Biochemist: The target is a type II toxin-antitoxin system HicA family toxin from unclassified Actinomycetes: MKRRDLIHKLIRAAKLIDGSAIGIDTRGKHDKLLYKDLRVPIPRHHEISVGTTRAIFQAFEGHFGKDWWRND

The starting nanobody is: QVQLVESGGGLVQAGGSLRLSCAASGYISSNGPRGWYRQAPGKERELVAAIGFYDFTEYADSVKGRFTISRDNAKNTVYLQMNSLKPEDTAVYYCNFDYLYIIGGPPSGDAYWGKGTPVTVSS

This is the structural model for those sequences.
């Protein structure tokens, strides 16, 4: 999955839930996704592997709901 | 579509204070990021202050201890209290609302921007 498309999917989900934004902290060696109290590492690669994409989406399940990324 | 209107700018003497306001229409998020940027003539737009989740704040080093960002979620409004103003603070001040914010980099290309409110600090 393209990194941009992954981030946009998170933005759309957050917007539907409560309109909170997605942050990216680019300071230091790794990028981190920010959402409320949640901090999730994201690779800087243009293309994110299927396994890493799923791990990132699963980290958001506590906020977005179980299997939320499977809802079109 | 989100529309942003800045107010509270003007002419002030050094050492004085101003309070900027930015009201949004069509935007309902109570927890989204809010930012103030400024642009002096001939310079690039720079971050001044940002407020995010749980009122987490970030400030440019040049304004730390003098400027305070705050928000009123019920009014969908963000504020910038500017104290101990200096001639170097002279700029057009822009607010933004953004569903994506970046720490340690330039603002998102998808950010909503106001038209700006000019601030002039005379010596």
């Amino acid at each position: 999955m393209k990194r941009r498309d992954l981030i946009h999917k998170l933005i759309r989900a957050a917007k539907l839930i409560d309109g909170s934004a997605i942050g990216i902290d680019t300071r230091g060696k790794h990028d981190k996704l920010l959402y409320k109290d949640l901090r999730v590492p994201i690779p800087r690669h243009h293309e994110i592997s299927v396994g890493t994409t799923r791990a990132i989406f699963q980290a958001f399940e506590g906020h977005f709901g179980k299997d939320w990324w499977r809802n079109d | 579509q989100v529309q942003l209107v800045e107010s509270g700018g003007g002419l002030v003497q050094a050492g004085g204070s101003l309070r900027l306001s930015c009201a949004a229409s069509g935007y309902i998020s109570s927890n989204g990021p809010r930012g103030w940027y400024r642009q002096a003539p001939g310079k690039e737009r720079e971050l001044v202050a940002a407020i995010g989740f749980y009122d987490f704040t970030e400030y440019a080093d040049s304004v730390k201890g003098r400027f305070t960002i705050s928000r009123d979620n019920a009014k969908n409004t963000v504020y910038l209290q500017m104290n101990s103003l200096k001639p170097e603070d002279t700029a057009v001040y822009y607010c933004n609302f953004d569903y994506l914010y970046i720490i340690g980099g330039p603002p998102s290309g998808d950010a909503y921007w106001g038209k700006g409110t000019p601030v002039t600090v005379s010596s």

Structural biologist: The structures are computed, so every effect on binding is a prediction, not a measurement.

Biochemist: Numbering sequentially along each chain, what does binder mutation I103Q do?

Structural biologist: I103, in CDR3, lies against target D25 and R27 and makes backbone hydrogen bonds with I24 and T26. The predicted effect is negative, with no reliable pose. Glutamine may be too polar and flexible here.

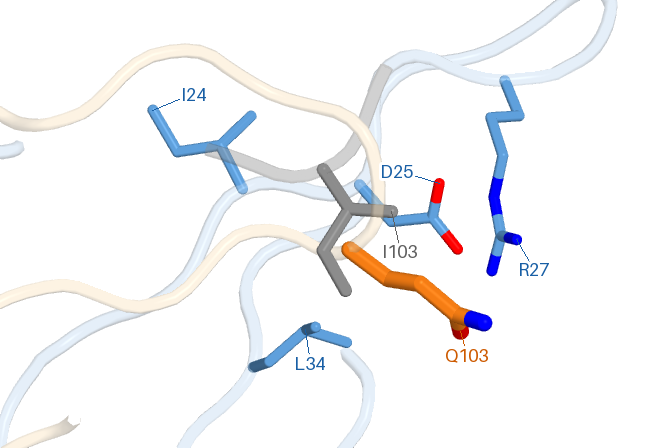
I103Q overlaid on the earlier pose, with the old side chain gray, the new orange, and target I24, D25, R27 and L34 blue. Throughout, dashed lines are the polar contacts of just the one model drawn; a bond that most other predictions lack is treated as absent in the text.

Biochemist: And Y101V?

Structural biologist: Y101, also in CDR3, touches target A21, I22, G23 and L34, pairing its backbone with I22 and I24. The prediction is negative, and the binder's placement is uncertain. Valine probably covers too little of that target strand.

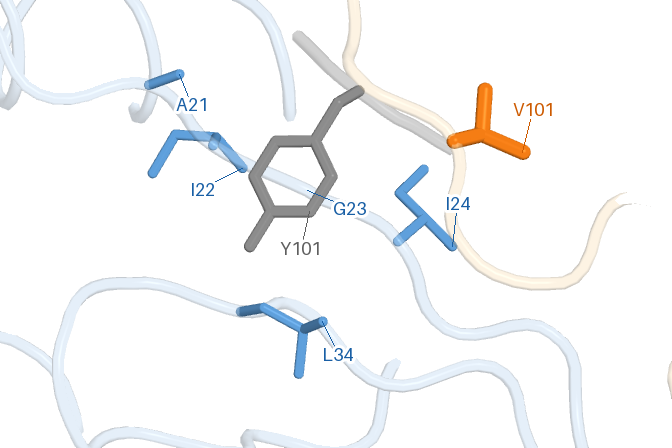
Y101V beside target A21, I22, G23 and L34.

Biochemist: What about I103R, next to target D25 and R27?

Structural biologist: Its predicted effect is negative, without a dependable pose. Arginine could in principle pair with D25, but R27 may repel it.

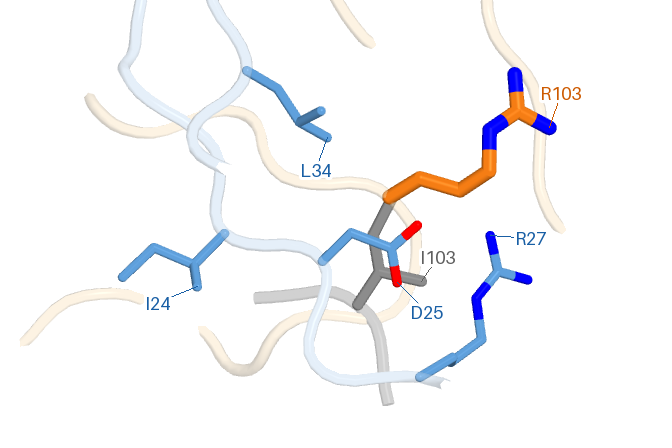
I103R overlaid on the earlier pose near target D25 and R27.

Biochemist: How does Y99R fare?

Structural biologist: CDR3's Y99 rests against target K15 and G19, with a backbone bond to I22. The mutant comes out negative, and its contacts are unclear. Replacing a ring with a positive charge beside lysine is plausibly unfavorable.

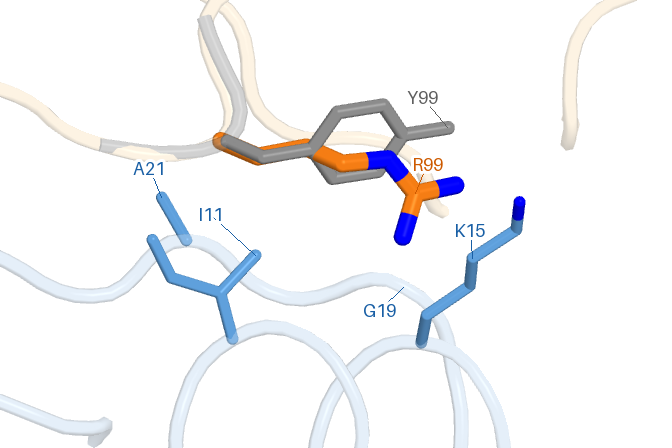
Y99R near target K15 and G19.

Biochemist: Suppose I103E puts an acid by target D25 and R27?

Structural biologist: That is predicted to be negative, with no trustworthy pose. D25 may repel glutamate, so neither charge seems to suit this mixed patch.

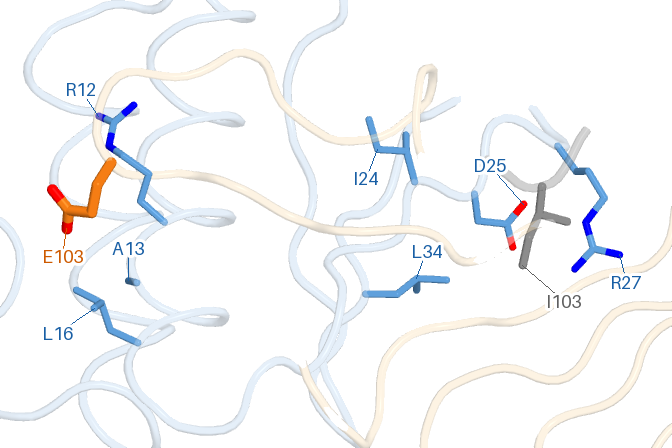
I103E overlaid on the earlier pose, with target I24, D25 and R27.

Biochemist: What happens with Y99F and Y101W together?

Structural biologist: These tyrosines touch the target around K15 and I22, respectively. The joint effect is negative, and no pose is convincing. A lost hydroxyl or the bulkier tryptophan could matter, but I can't separate them.

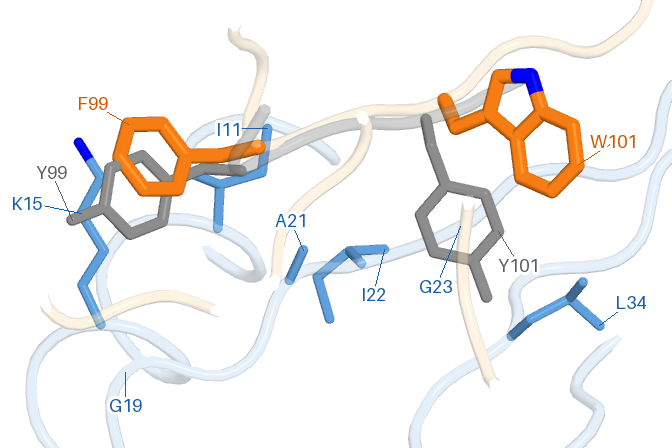
Y99F and Y101W with target K15, I22 and L34.

Biochemist: And I103M, keeping a nonpolar residue against target D25 and R27?

Structural biologist: The prediction is negative and the placement unresolved, so the start remains the incumbent. Hydrophobicity alone seems insufficient; shape or rigidity may count too.

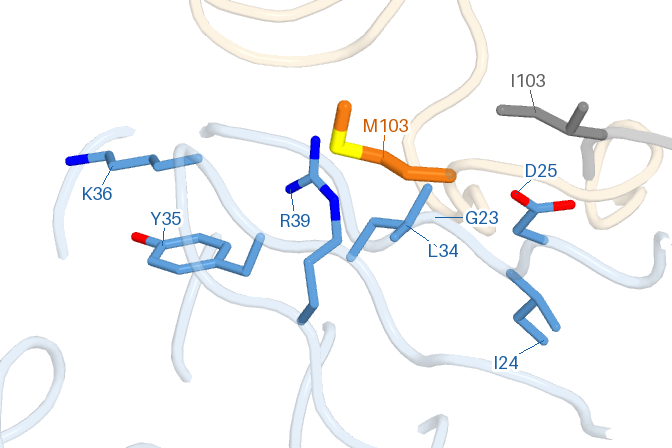
I103M overlaid on the earlier pose near target D25 and L34.

Biochemist: What does F53W do in CDR2?

Structural biologist: F53 sits against target S20 and K36. The predicted effect is positive, making this mutant the incumbent. Tryptophan touches the same residues, perhaps covering them more fully with its larger ring system.

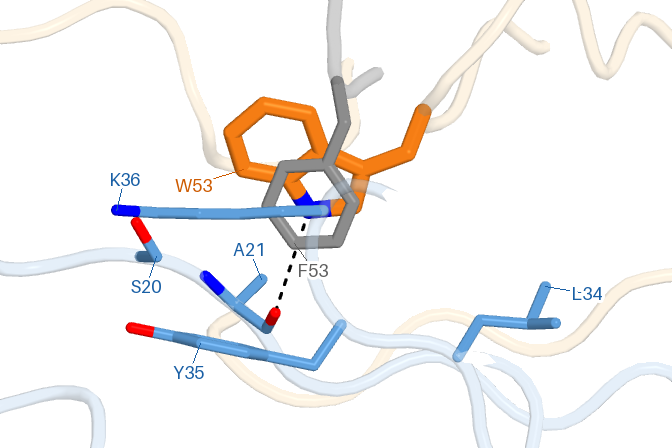
F53W beside target S20 and K36.

Biochemist: How about adding Y27S and Y101F?

Structural biologist: Y27, in CDR1, touches target G19 and hydrogen-bonds to its backbone, while Y101 lies along the target's I22 strand. Together they have a positive predicted effect, and both are carried forward. S27 only grazes G19, and F101 keeps the backbone bonds but loses tyrosine's packing. Meanwhile binder W53 gains a hydrogen bond to target S20 and contacts with A21 and I22. That closer seating may explain the gain, though neither mutation can be credited alone.

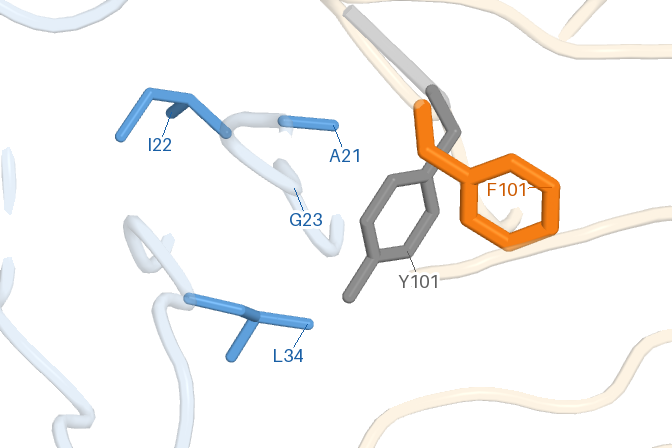
Y101F with target A21, I22, G23 and L34.

Biochemist: What of S27Y with Y54D?

Structural biologist: S27 skims target G19, and CDR2's Y54 leans on target K36 and D37. The effect is strongly negative. The binder adopts another pose, where D54 forms a salt bridge with target R3 and Y27 finds no lasting contact. That bridge apparently cannot make up for the old arrangement.

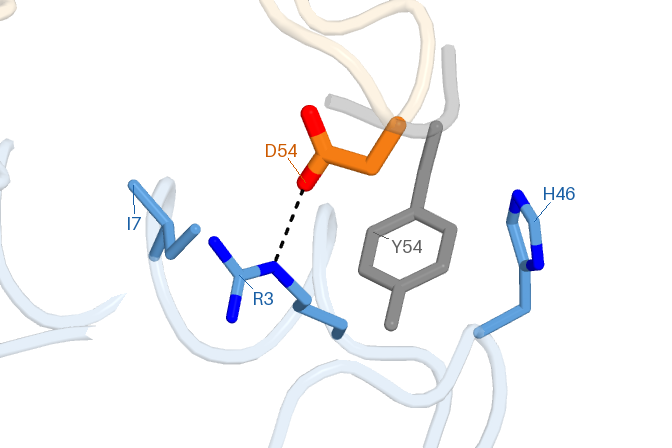
Y54D near target R3, with the old binder overlaid on the new pose.

Biochemist: And Y54D alone, replacing the ring against target K36 and D37?

Structural biologist: Strongly negative in the prediction, with no reliable pose, so this mutation is damaging by itself. Aspartate probably sacrifices packing and brings like charge near D37.

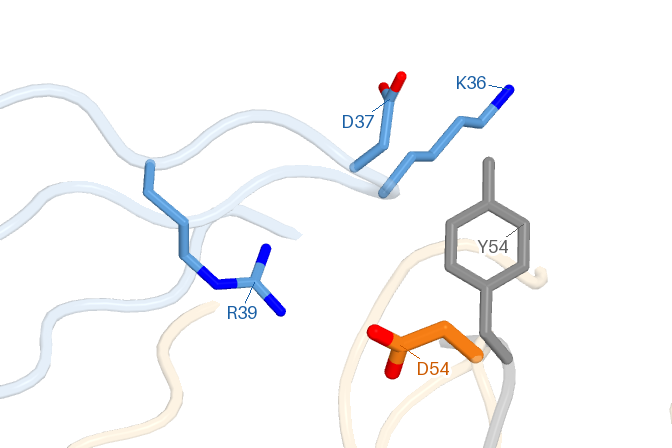
Y54D overlaid on the earlier pose by target K36 and D37.

Biochemist: What does Y99I give?

Structural biologist: In the incumbent, Y99 touches I11 and K15 on the target's helix. The predicted effect is large and negative, leaving the placement uncertain. A shorter, branched side chain may not span that surface as tyrosine does.

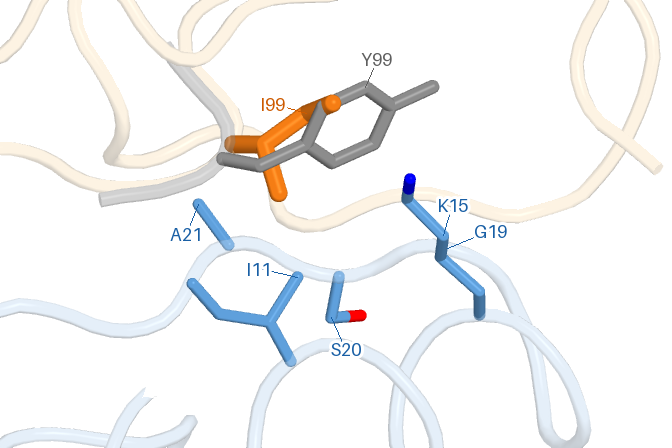
Y99I near target I11 and K15.

Biochemist: And its neighbor, L100I?

Structural biologist: L100 nestles among target I7, I11, I22 and I24, a hydrophobic patch between helix and strand. The prediction is sharply negative, with no settled pose. These side chains are isomers, so the likely problem is shape: isoleucine branches closer to the backbone.

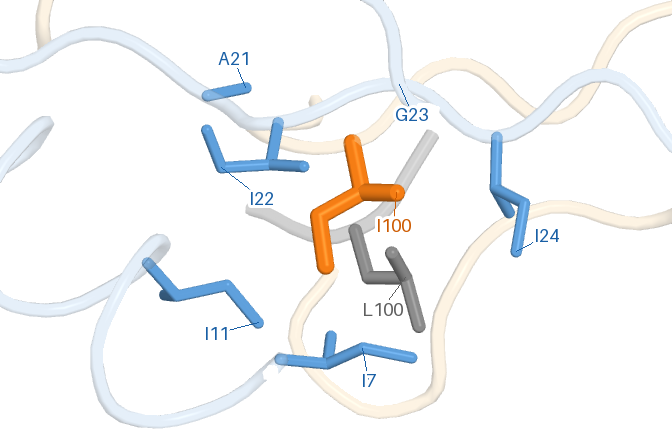
L100I overlaid on the earlier pose among target I7, I11, I22 and I24.

Biochemist: How do W53Y and F101Y compare with the incumbent?

Structural biologist: W53 hydrogen-bonds to target S20 and contacts A21, I22, L34, Y35 and K36; F101 pairs with the target backbone. Their replacement comes out negative. Y101 keeps that pairing, while Y53 bonds to the backbone of target A21 and packs only against Y35 and K36. Binder Y99 gains target G19, but binder I102 loses target I24. Reduced coverage at 53 may contribute, although it isn't isolated here.

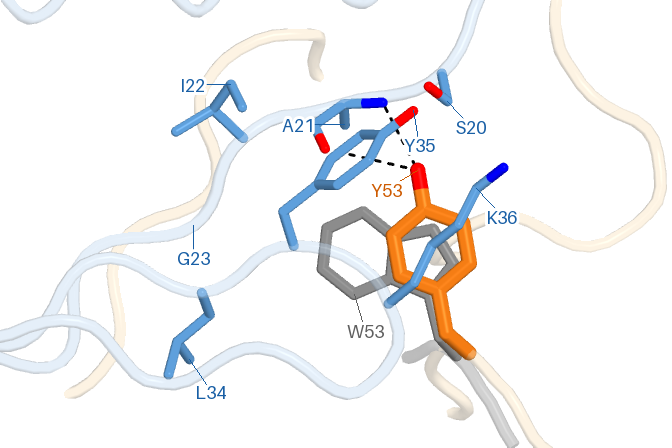
W53Y with target S20, A21, Y35 and K36.

Biochemist: What about Y99R plus L100G?

Structural biologist: Y99 meets the target helix, and L100 the isoleucine patch. The predicted effect is strongly negative, and the contacts can't be trusted. Arginine was already unfavorable alone; glycine presumably adds a void and loosens the backbone.

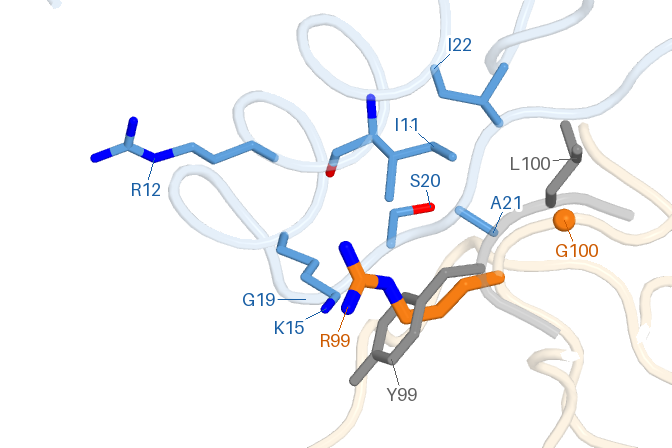
Y99R and L100G overlaid on the earlier pose near target I11, K15 and I22.

Biochemist: And P33M in CDR1?

Structural biologist: P33 rests on target A21. Here the prediction is negative. The pose changes, and methionine makes no consistent target contact. Proline's compact, rigid ring may help position the loop.

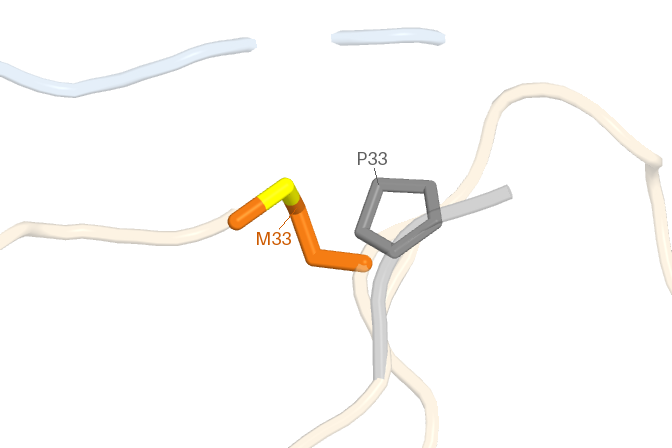
P33M with the old binder overlaid on the new pose and no target residue near enough to draw.

Biochemist: What follows from Y99Q with G104H?

Structural biologist: Y99 touches target I11 and K15, and the backbone of CDR3's G104 bonds to target T26. A large negative effect is predicted, without a credible pose. Losing the ring, losing glycine's conformational freedom, or both could be responsible.

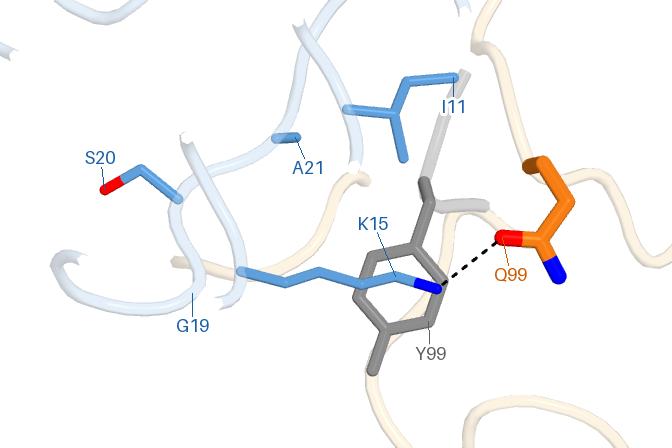
Y99Q beside target I11 and K15.

Biochemist: How does I103F fare?

Structural biologist: I103 still lies against target D25 and R27. The predicted effect is strongly positive, and this mutant becomes the incumbent. F103 keeps the backbone bonds to target I24 and T26 and packs against D25 and L34. Binder F56 also reaches L34, while W53 loses its bond to target S20. A rigid, flat ring probably fits against L34 in a way the other side chains tried here cannot.

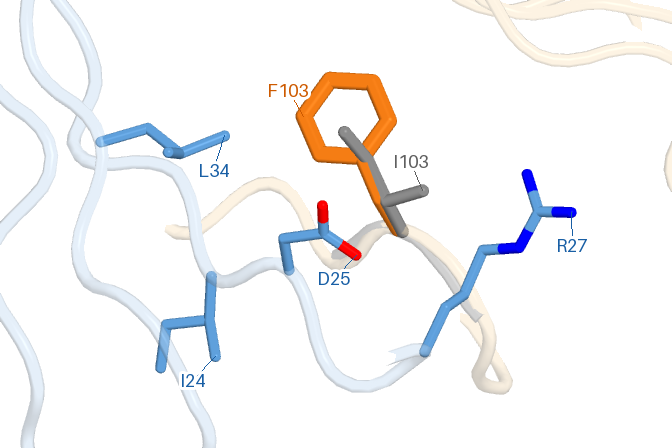
I103F with target I24, D25, R27 and L34.

Biochemist: Which design is best overall?

Structural biologist: The one carrying Y27S, F53W, Y101F and I103F, predicted to be far better than the start: QVQLVESGGGLVQAGGSLRLSCAASGSISSNGPRGWYRQAPGKERELVAAIGWYDFTEYADSVKGRFTISRDNAKNTVYLQMNSLKPEDTAVYYCNFDYLFIFGGPPSGDAYWGKGTPVTVSS

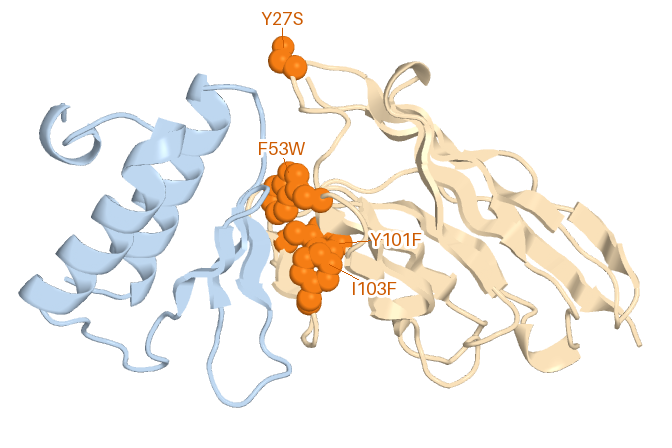
The final complex, with the target pale blue, the binder pale orange, and side chains differing from the start as orange spheres.

Biochemist: So what does this target want from a binder?

Structural biologist: The predictions favor a CDR3 whose backbone pairs with target I22, I24 and T26 through binder positions 99, 101 and 103. Along it, they prefer tyrosine at 99 against target K15, leucine at 100 in the isoleucine patch, and phenylalanine at 103 against target L34. Phenylalanine at 101 and serine at 27 are supported as a pair.

Around that core, they favor tryptophan at 53, tyrosine at 54 against target K36 and D37, and proline at 33. Binder E58 also forms a modeled salt bridge with target R27, though no mutant probes it.

They argue against charged or flexible side chains at 103, aspartate at 54, arginine or isoleucine at 99, valine at 101, and even isoleucine at 100. Overall, predicted binding seems to depend on backbone pairing supported by closely fitting aromatic and nonpolar side chains.